User: The target is the putative regulatory protein B5G37_04640 from Bacillota, or possibly one domain of it. The site combines strands, helices and loops, and the binder is a 118-residue nanobody.

Target sequence: MQLINIGFGNVVSARRVIAVVSPESAPIKRLGQEARDRGMLIDASFGRKTKSVLIMDSGHVVWSSLTPDVLEQRFTTQTQEDGQMGEEE

Starting nanobody: QVQLVETGGGLVQAGGSLRLSCATSGFNVEYVAMGWYRQAPGKERELVASISIEGSTKYADSVKGRFTISRDNAKNTISLEMNSLKPDDTAVYYCNIIFFLGRPGDNWGQGTQVTVSS

This is the structural model for those sequences.
């Protein structure tokens, strides 16, 4: 099982993530609101600015303070950050 | 589960046209970038057209002006209209999600064969 750090020590299973997208487009803002209304929103940004939205195969929407390019690189390398830093870990 | 089903391929003479369709399930095409890829025998799969979440399109140089990608959010489909087909367009065509850095999603459909005869 590949786990990807999405900030603050939180992890998701890589195979459960359909896509990582920017929160700045109108469709993604609507997706987040709809997920919140259905109780399917997971806020893993911990009060920081949301920089990425992860779309999960379960229908959940996850907010992360890491940028999409950082997260996608982690999926590509299949490597968690070695003892350096994850954001605020 | 992400599923992708490509249809619309076939045999066509050079100069002809085809319209491919990609039926998707397990996600909404509205919220992801999507692309069409093709793979000719003995070659690597290559991206030929993409459409962003916002609707912006991009094409490989080899197909610019001849292919048009489109998305139908209500049907949860993407399409590829192919005109002025050439023998070099012969390949199996696949649709997929495109991640932020340009990598395709992990799930592939069966693809649809396009054969262009002279």
């Amino acid at each position: 099982m590949q786990l990807i750090n999405i900030g603050f020590g939180n992890v998701v299973s890589a195979r459960r993530v359909i896509a990582v997208v920017s929160p700045e487009s109108a469709p993604i803002k609507r997706l987040g609101q709809e997920a919140r209304d259905r109780g399917m929103l997971i806020d893993a940004s911990f009060g920081r600015k949301t920089k990425s939205v992860l779309i999960m195969d379960s229908g959940h929407v996850v907010w992360s303070s890491l940028t999409p390019d950082v997260l996608e690189q982690r999926f590509t390398t299949q490597t968690q950050e070695d003892g350096q830093m994850g954001e605020e870990e | 589960q992400v599923q992708l089903v490509e249809t619309g391929g076939g045999l066509v003479q050079a100069g002809g046209s085809l319209r491919l369709s990609c039926a998707t399930s397990g996600f909404n095409v509205e919220y992801v970038a999507m692309g069409w890829y093709r793979q000719a025998p003995g070659k690597e799969r290559e991206l030929v057209a993409s459409i962003s979440i916002e609707g912006s399109t991009k094409y490989a140089d080899s197909v610019k002006g001849r292919f048009t990608i489109s998305r139908d959010n209500a049907k949860n489909t993407i399409s590829l209209e192919m005109n002025s087909l050439k023998p070099d367009d012969t390949a199996v065509y696949y649709c997929n999600i495109i991640f932020f850095l340009g990598r395709p999603g992990d799930n592939w459909g069966q693809g649809t064969q396009v054969t262009v005869s002279s």

How do they meet?

Reply: The nanobody's CDR1 and CDR2 loops lie against the target around P27 and I28, while CDR3 reaches target A19, P68 and E72. Numbering runs sequentially along each chain, with no antibody scheme. All structures and binding changes here are computed predictions, not observations. Each mutant is built on and compared with the baseline, the best design so far.

User: Binder Y31 rests against target P27, I28 and L31. Is Y31F a poorer binder than the baseline?

Reply: Yes, it is predicted to be poorer, so Y31 stays. The edit removes only a hydroxyl, but the mutant has no reliable modelled position on the target, leaving the cause unclear.

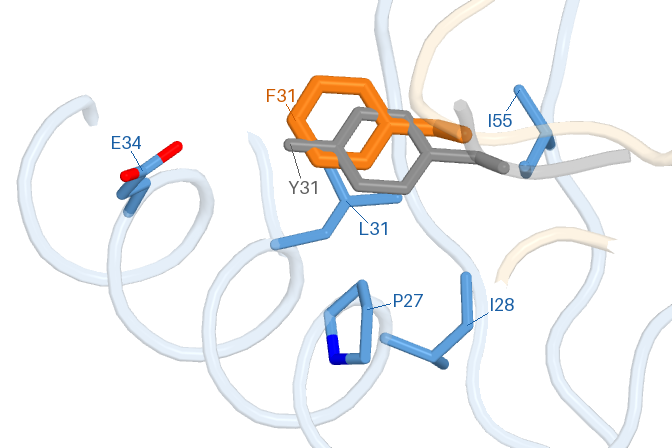
Y31F, with the old side chain gray, the new one orange, and target P27, I28, L31, E34 and I55 blue. These views use one predicted model apiece and draw its polar contacts as dashes; a bond that most other predictions lack is treated as absent in the text.

User: In CDR3, L101 touches target D69 and E72, with a backbone hydrogen bond to E72. Does L101M make the binder stick better?

Reply: No, predicted binding gets worse, and the edit is dropped. The mutant's placement is uncertain. Methionine's greater flexibility might be a cost, but no contacts support that guess.

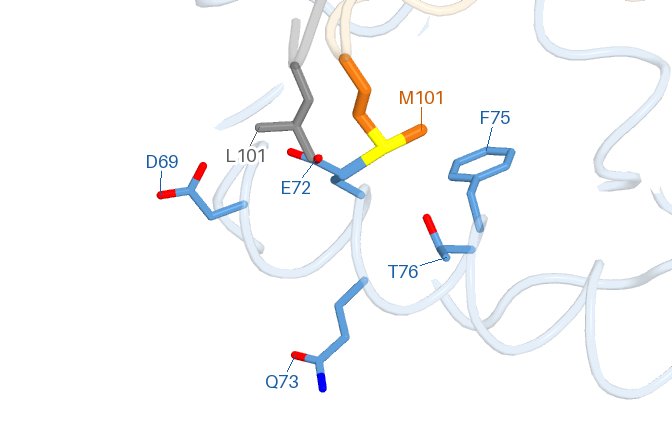
L101M beside target D69, E72, F75 and T76.

User: I97, also in CDR3, only grazes target I18. What is the effect of I97L?

Reply: Positive, in the prediction, so I97L enters the baseline. Leucine still just brushes I18, but binder F99 gains packing on target V17 and F75 and a backbone-to-backbone hydrogen bond with V20. CDR3 gives up some contacts with target D69 and E72. Moving the side chain's branch point may let the loop settle differently.

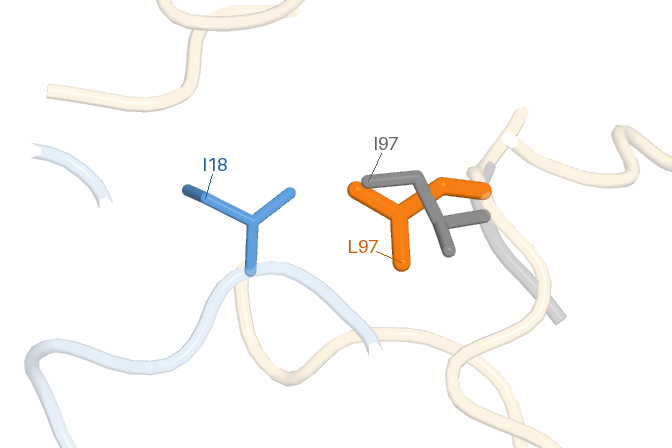
I97L beside target I18.

User: Binder F99 now has that V20 bond and touches target V17, I18, A19 and F75, while binder L101 leans on E72. Which binds more strongly, F99K/L101P or the baseline?

Reply: The mutant is predicted to be far stronger, and both edits carry forward. K99 keeps the V17, V20 and F75 contacts and adds hydrogen bonds to the target backbone at A14 and V17. P101 scarcely reaches E72, and binder V32 and L97 settle onto target A19 and I18, respectively. Lysine plausibly packs with its carbon chain while its amine meets backbone carbonyls, and proline may stiffen the loop. This mutant cannot separate their contributions.

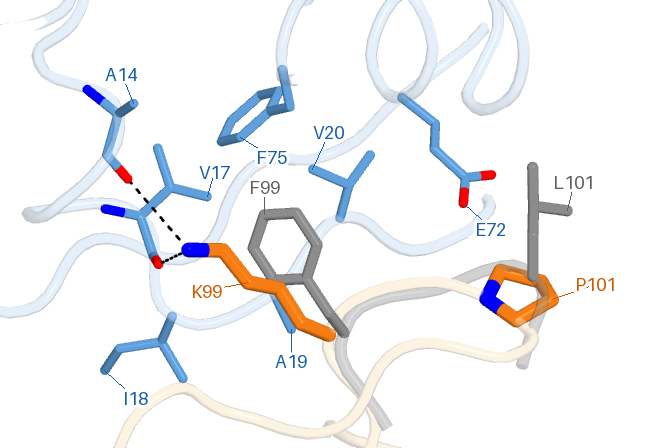
F99K/L101P among target A14, V17, V20, E72 and F75.

User: In this baseline, binder Y31 adds a hydrogen bond with target E34 to its packing, and K99 bonds to the target backbone. Does Y31F/K99I enhance binding?

Reply: No, it greatly reduces predicted binding, and neither edit is kept. No dependable pose emerges. Both side chains lose their hydrogen-bonding groups, which could matter, but the blame cannot be divided.

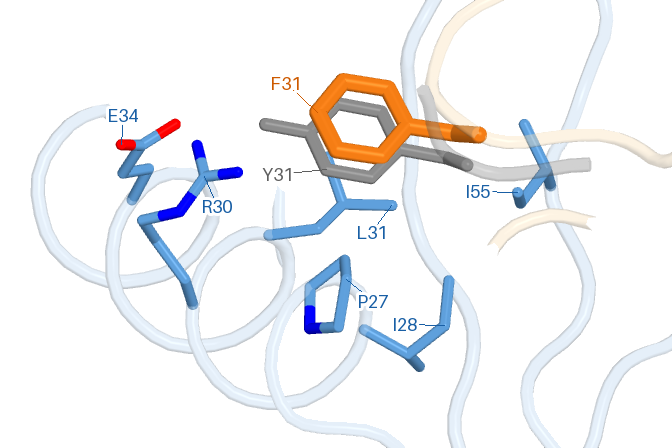
The Y31F edit of Y31F/K99I, near target P27, I28, L31 and E34.

User: E54 in CDR2 sits against target S25. Is E54L a poorer binder than the baseline?

Reply: Yes, it is modelled as poorer, so E54 remains. Leucine touches both S25 and P27 on the target, so the contacts do not explain the loss. The position may simply suit a polar residue.

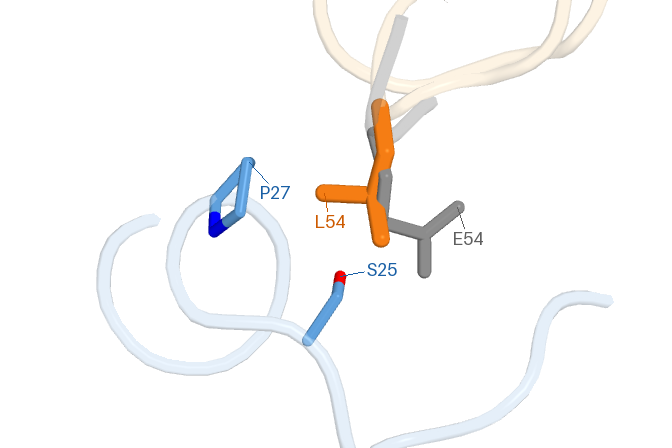
E54L beside target S25 and P27.

User: G26 in CDR1 skims target I18, and binder K99 holds the target backbone at A14, V17 and V20. Does G26P/K99G improve binding?

Reply: No, computed binding is much worse, and the baseline stands. The mutant cannot be placed with confidence. Glycine lacks lysine's reach and amine, and proline could distort CDR1, so either or both may be responsible.

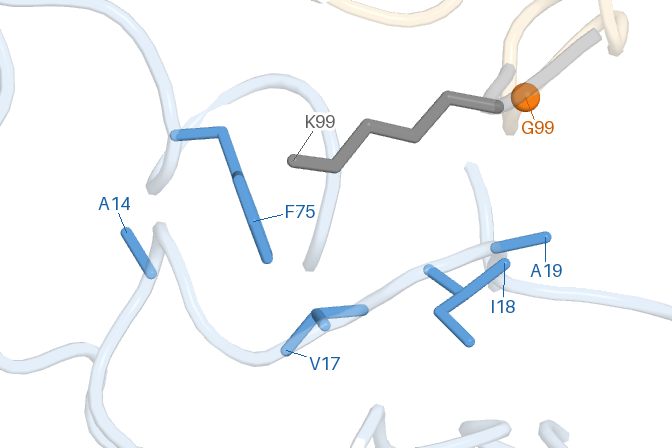
K99G near target A14, V17 and F75, with the mutant laid onto the earlier design's pose.

User: Binder Y31 contacts target P27, I28, L31 and E34, whereas binder P101 hardly meets E72. What is the effect of Y31F/P101S?

Reply: Strongly negative, by prediction, so both are discarded. F31 keeps the packing and adds target I55, but has no bond to E34. In CDR3, K99 loses target F75 and F100 loses target L71, while S101 only brushes F75. A looser loop, the missing hydrogen bond or both could account for this.

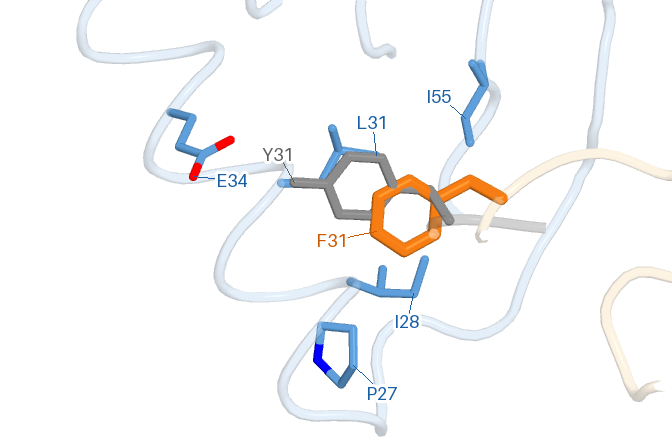
The Y31F edit of Y31F/P101S, near target P27, I28, L31, E34 and I55.

User: I98 in CDR3 makes only glancing contact with target A19. How does I98Y rank against the baseline?

Reply: The mutant appears stronger in the prediction and becomes the baseline. Tyrosine's contact with A19 is just as marginal. However, binder P101 now meets target P68 and binder R103 meets E72, while binder V32 leaves A19. The benefit is probably indirect, through the way CDR3 sits.

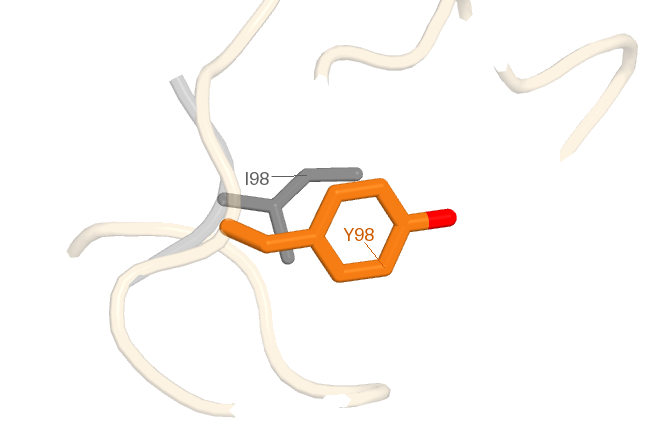
I98Y, with no target residue close enough to be drawn.

User: Binder F100 nestles among target V20, L71, E72 and F75. Does F100K enhance binding?

Reply: No, it sharply reduces modelled binding, so F100 is retained. Lysine keeps only E72. Its neighbors suffer too: K99 loses its V17 hydrogen bond and F75 packing, and P101 loses P68. This largely hydrophobic patch probably suits an aromatic ring much better than a polar, charged tip.

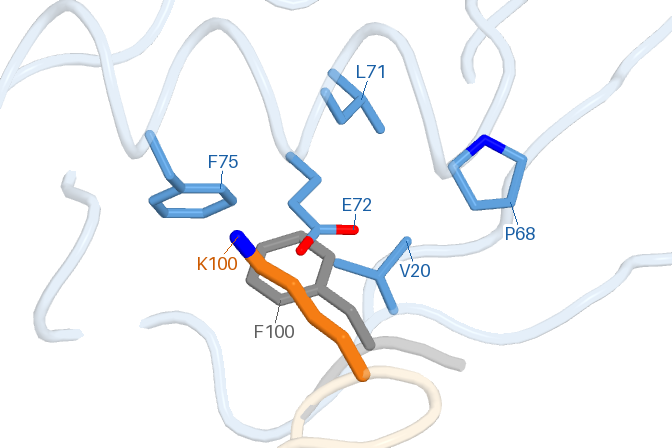
F100K among target V20, P68, L71, E72 and F75.

User: Binder K99 currently lies against target V17 and F75 and bonds to the backbone of V17 and V20. Is K99S a poorer binder?

Reply: Yes, far poorer in the prediction, and it is rejected. Serine makes only faint contact with target A19 and V20. It can form hydrogen bonds, but seems too short to reach lysine's partners.

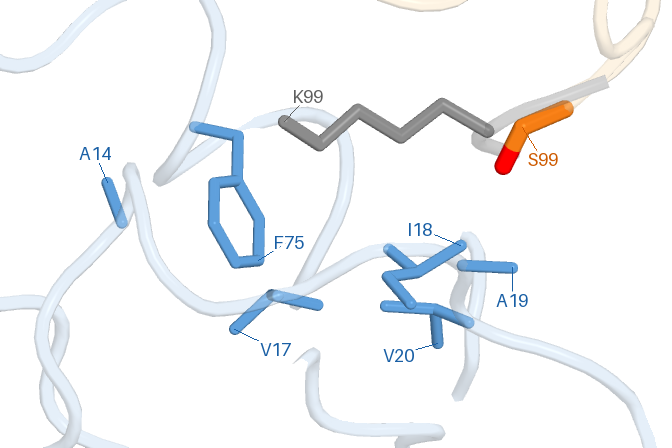
K99S near target V17, A19, V20 and F75.

User: E30 in CDR1 forms a salt bridge with target R30. Does E30L make the binder stick better?

Reply: No, predicted binding stays roughly where it was, and the baseline keeps E30. Leucine gives up the bridge and just grazes target P27. The charge pair may contribute little overall, as is common where water competes for both partners.

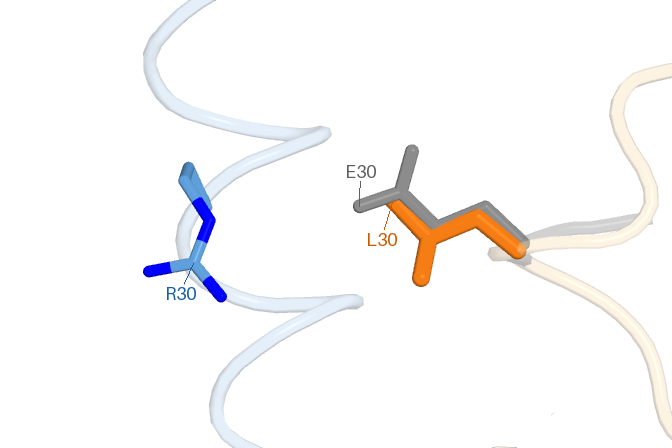
Binder edit E30L beside target R30.

User: Binder G26 is only marginally in contact with target I18. What does G26S do?

Reply: Neutral is the prediction, so G26 stays. Serine has the same slight contact, suggesting room for a small side chain but little for it to gain.

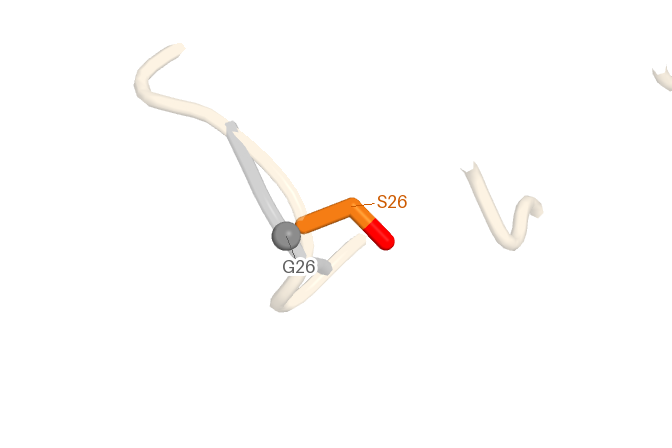
G26S, with no target residue near enough to be shown.

User: F27 in CDR1 rests on target I18. Which binds more strongly, F27L or the baseline?

Reply: Neither; they look equivalent as modelled, and F27 is kept. Leucine hardly reaches I18, so the ring's packing there seems a minor contribution.

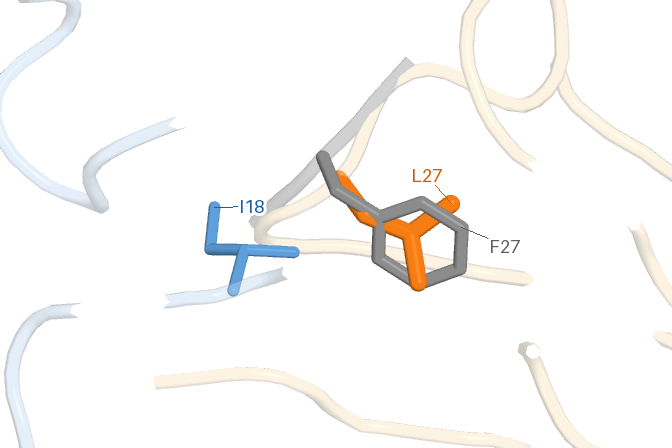
F27L beside target I18.

User: In the present baseline, binder Y31 lies on target P27, I28 and L31 without the E34 hydrogen bond. Does Y31F alone enhance binding here?

Reply: No, predicted binding is essentially unaltered, and Y31 remains. Phenylalanine keeps the same packing, so the ring appears sufficient in this setting. The same edit hurt the starting design, a difference that this residue's contacts do not explain. Its effect seems to depend on the rest of the binder.

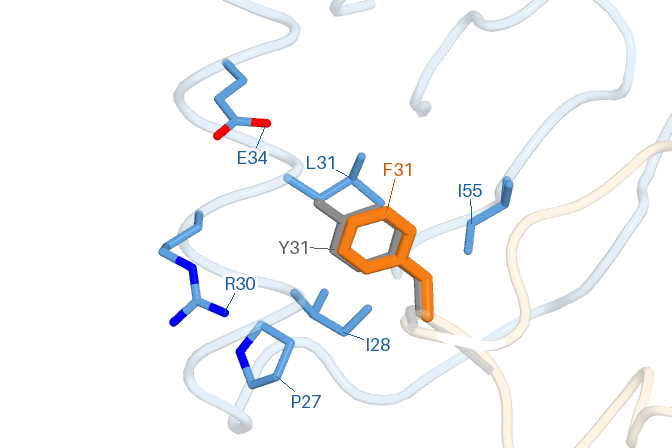
Y31F near target P27, I28, L31 and E34.

User: I53 in CDR2 touches target V21, P27 and I28. Is I53P a poorer binder?

Reply: No, it is computed to be equivalent, and the baseline is unchanged. Proline holds on to P27 only, but binder E54 gains a hydrogen bond to target S25, which may offset the lost packing.

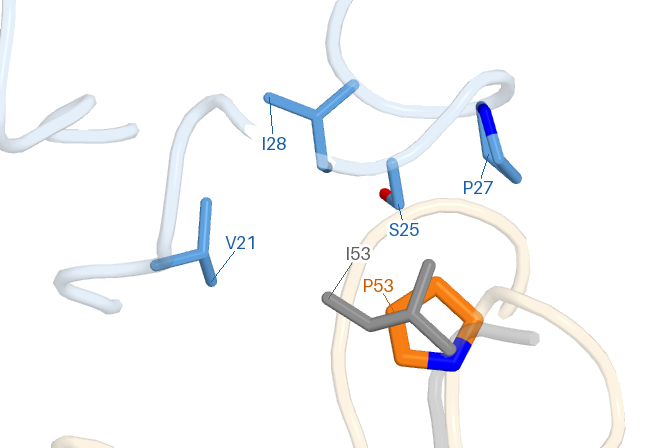
I53P among target V21, S25, P27 and I28.

User: The ring of binder Y31 covers target P27, I28 and L31. Does Y31G improve binding?

Reply: No, binding is expected to be far worse, so the edit is dropped. Glycine makes no lasting contact with the target, and the nanobody shifts position. A ring on this hydrophobic patch probably helps fix the binder's orientation.

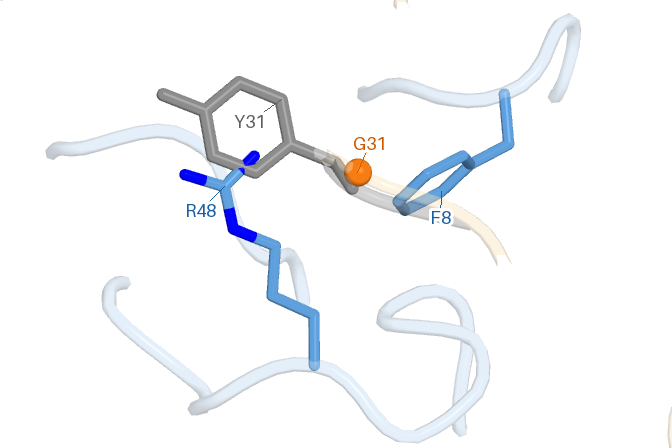
Y31G with target F8 and R48, the old binder laid onto the new pose.

User: Binder K99 has its bonds to target V17 and V20, plus packing on V17 and F75. What is the effect of K99R?

Reply: Neutral, as predicted, and lysine stays. Arginine preserves the V20 bond and F75 packing, and hydrogen-bonds to the target backbone at A14 and V17. Set beside the serine result, this suggests that the position needs length and a positively charged, hydrogen-donating tip.

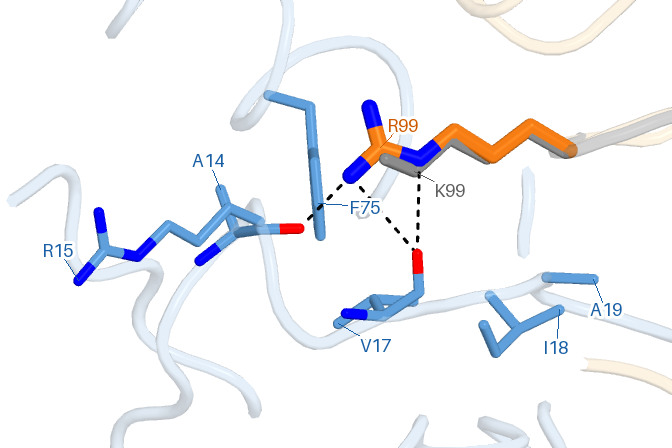
K99R near target A14, R15, V17 and F75.

User: Binder F100 still contacts target V20, L71, E72 and F75. Does F100N bind more strongly than the baseline, or the reverse?

Reply: The baseline is predicted to bind far more strongly and is kept. The mutant has no trustworthy pose to inspect. As with lysine here, a polar side chain probably cannot replace the ring's hydrophobic surface.

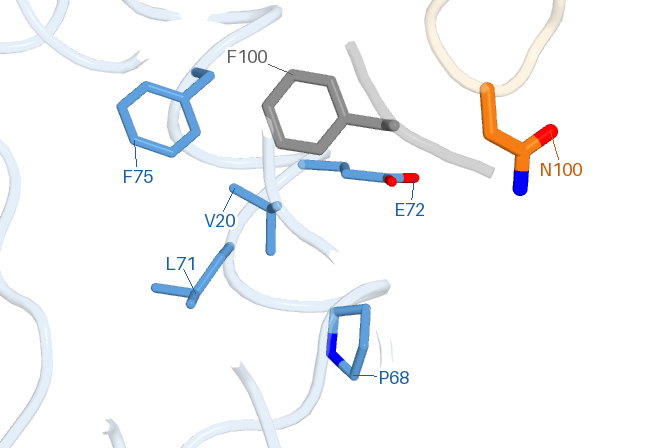
F100N among target V20, P68, L71, E72 and F75.

User: Which design is best overall?

Reply: The one carrying I97L/I98Y/F99K/L101P, all in CDR3. It is predicted to bind far better than the start, with a confidently modelled interface.

Final nanobody: QVQLVETGGGLVQAGGSLRLSCATSGFNVEYVAMGWYRQAPGKERELVASISIEGSTKYADSVKGRFTISRDNAKNTISLEMNSLKPDDTAVYYCNLYKFPGRPGDNWGQGTQVTVSS

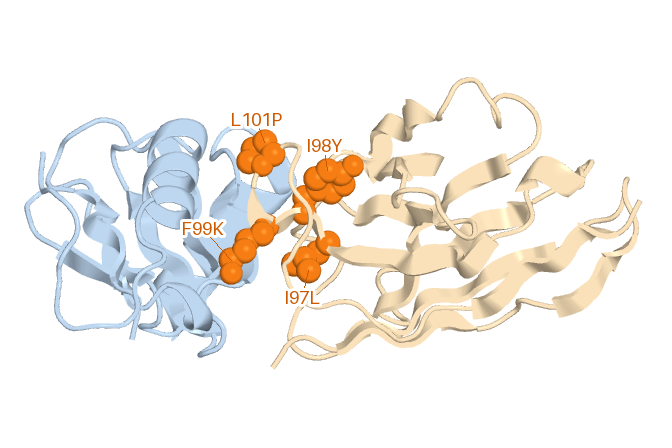
The whole final complex, with the target pale blue, the binder pale orange and side chains that differ from the start as orange spheres.

User: What does this target want from a binder?

Reply: The predictions favor an interface carried by binder positions 31, 99 and 100. Position 31 wants an aromatic ring on target P27, I28 and L31, with tyrosine the safer choice across backgrounds. Position 99 wants lysine or arginine, long enough to lie along target F75 and reach the V17 backbone while its own backbone pairs with V20. Position 100 wants a large hydrophobic group, here phenylalanine, against target V20, L71 and F75.

Around these, the predictions favor L97 and Y98, apparently for how they seat CDR3, and P101, though its own contribution is never isolated. In the final design, binder R103 also forms a salt bridge with target E72. The binder tolerates G26S, F27L, E30L and I53P individually without predicted gain. The things to avoid are removing the ring at 31, a short side chain at 99 and polar residues at 100, along with the less costly E54L and L101M.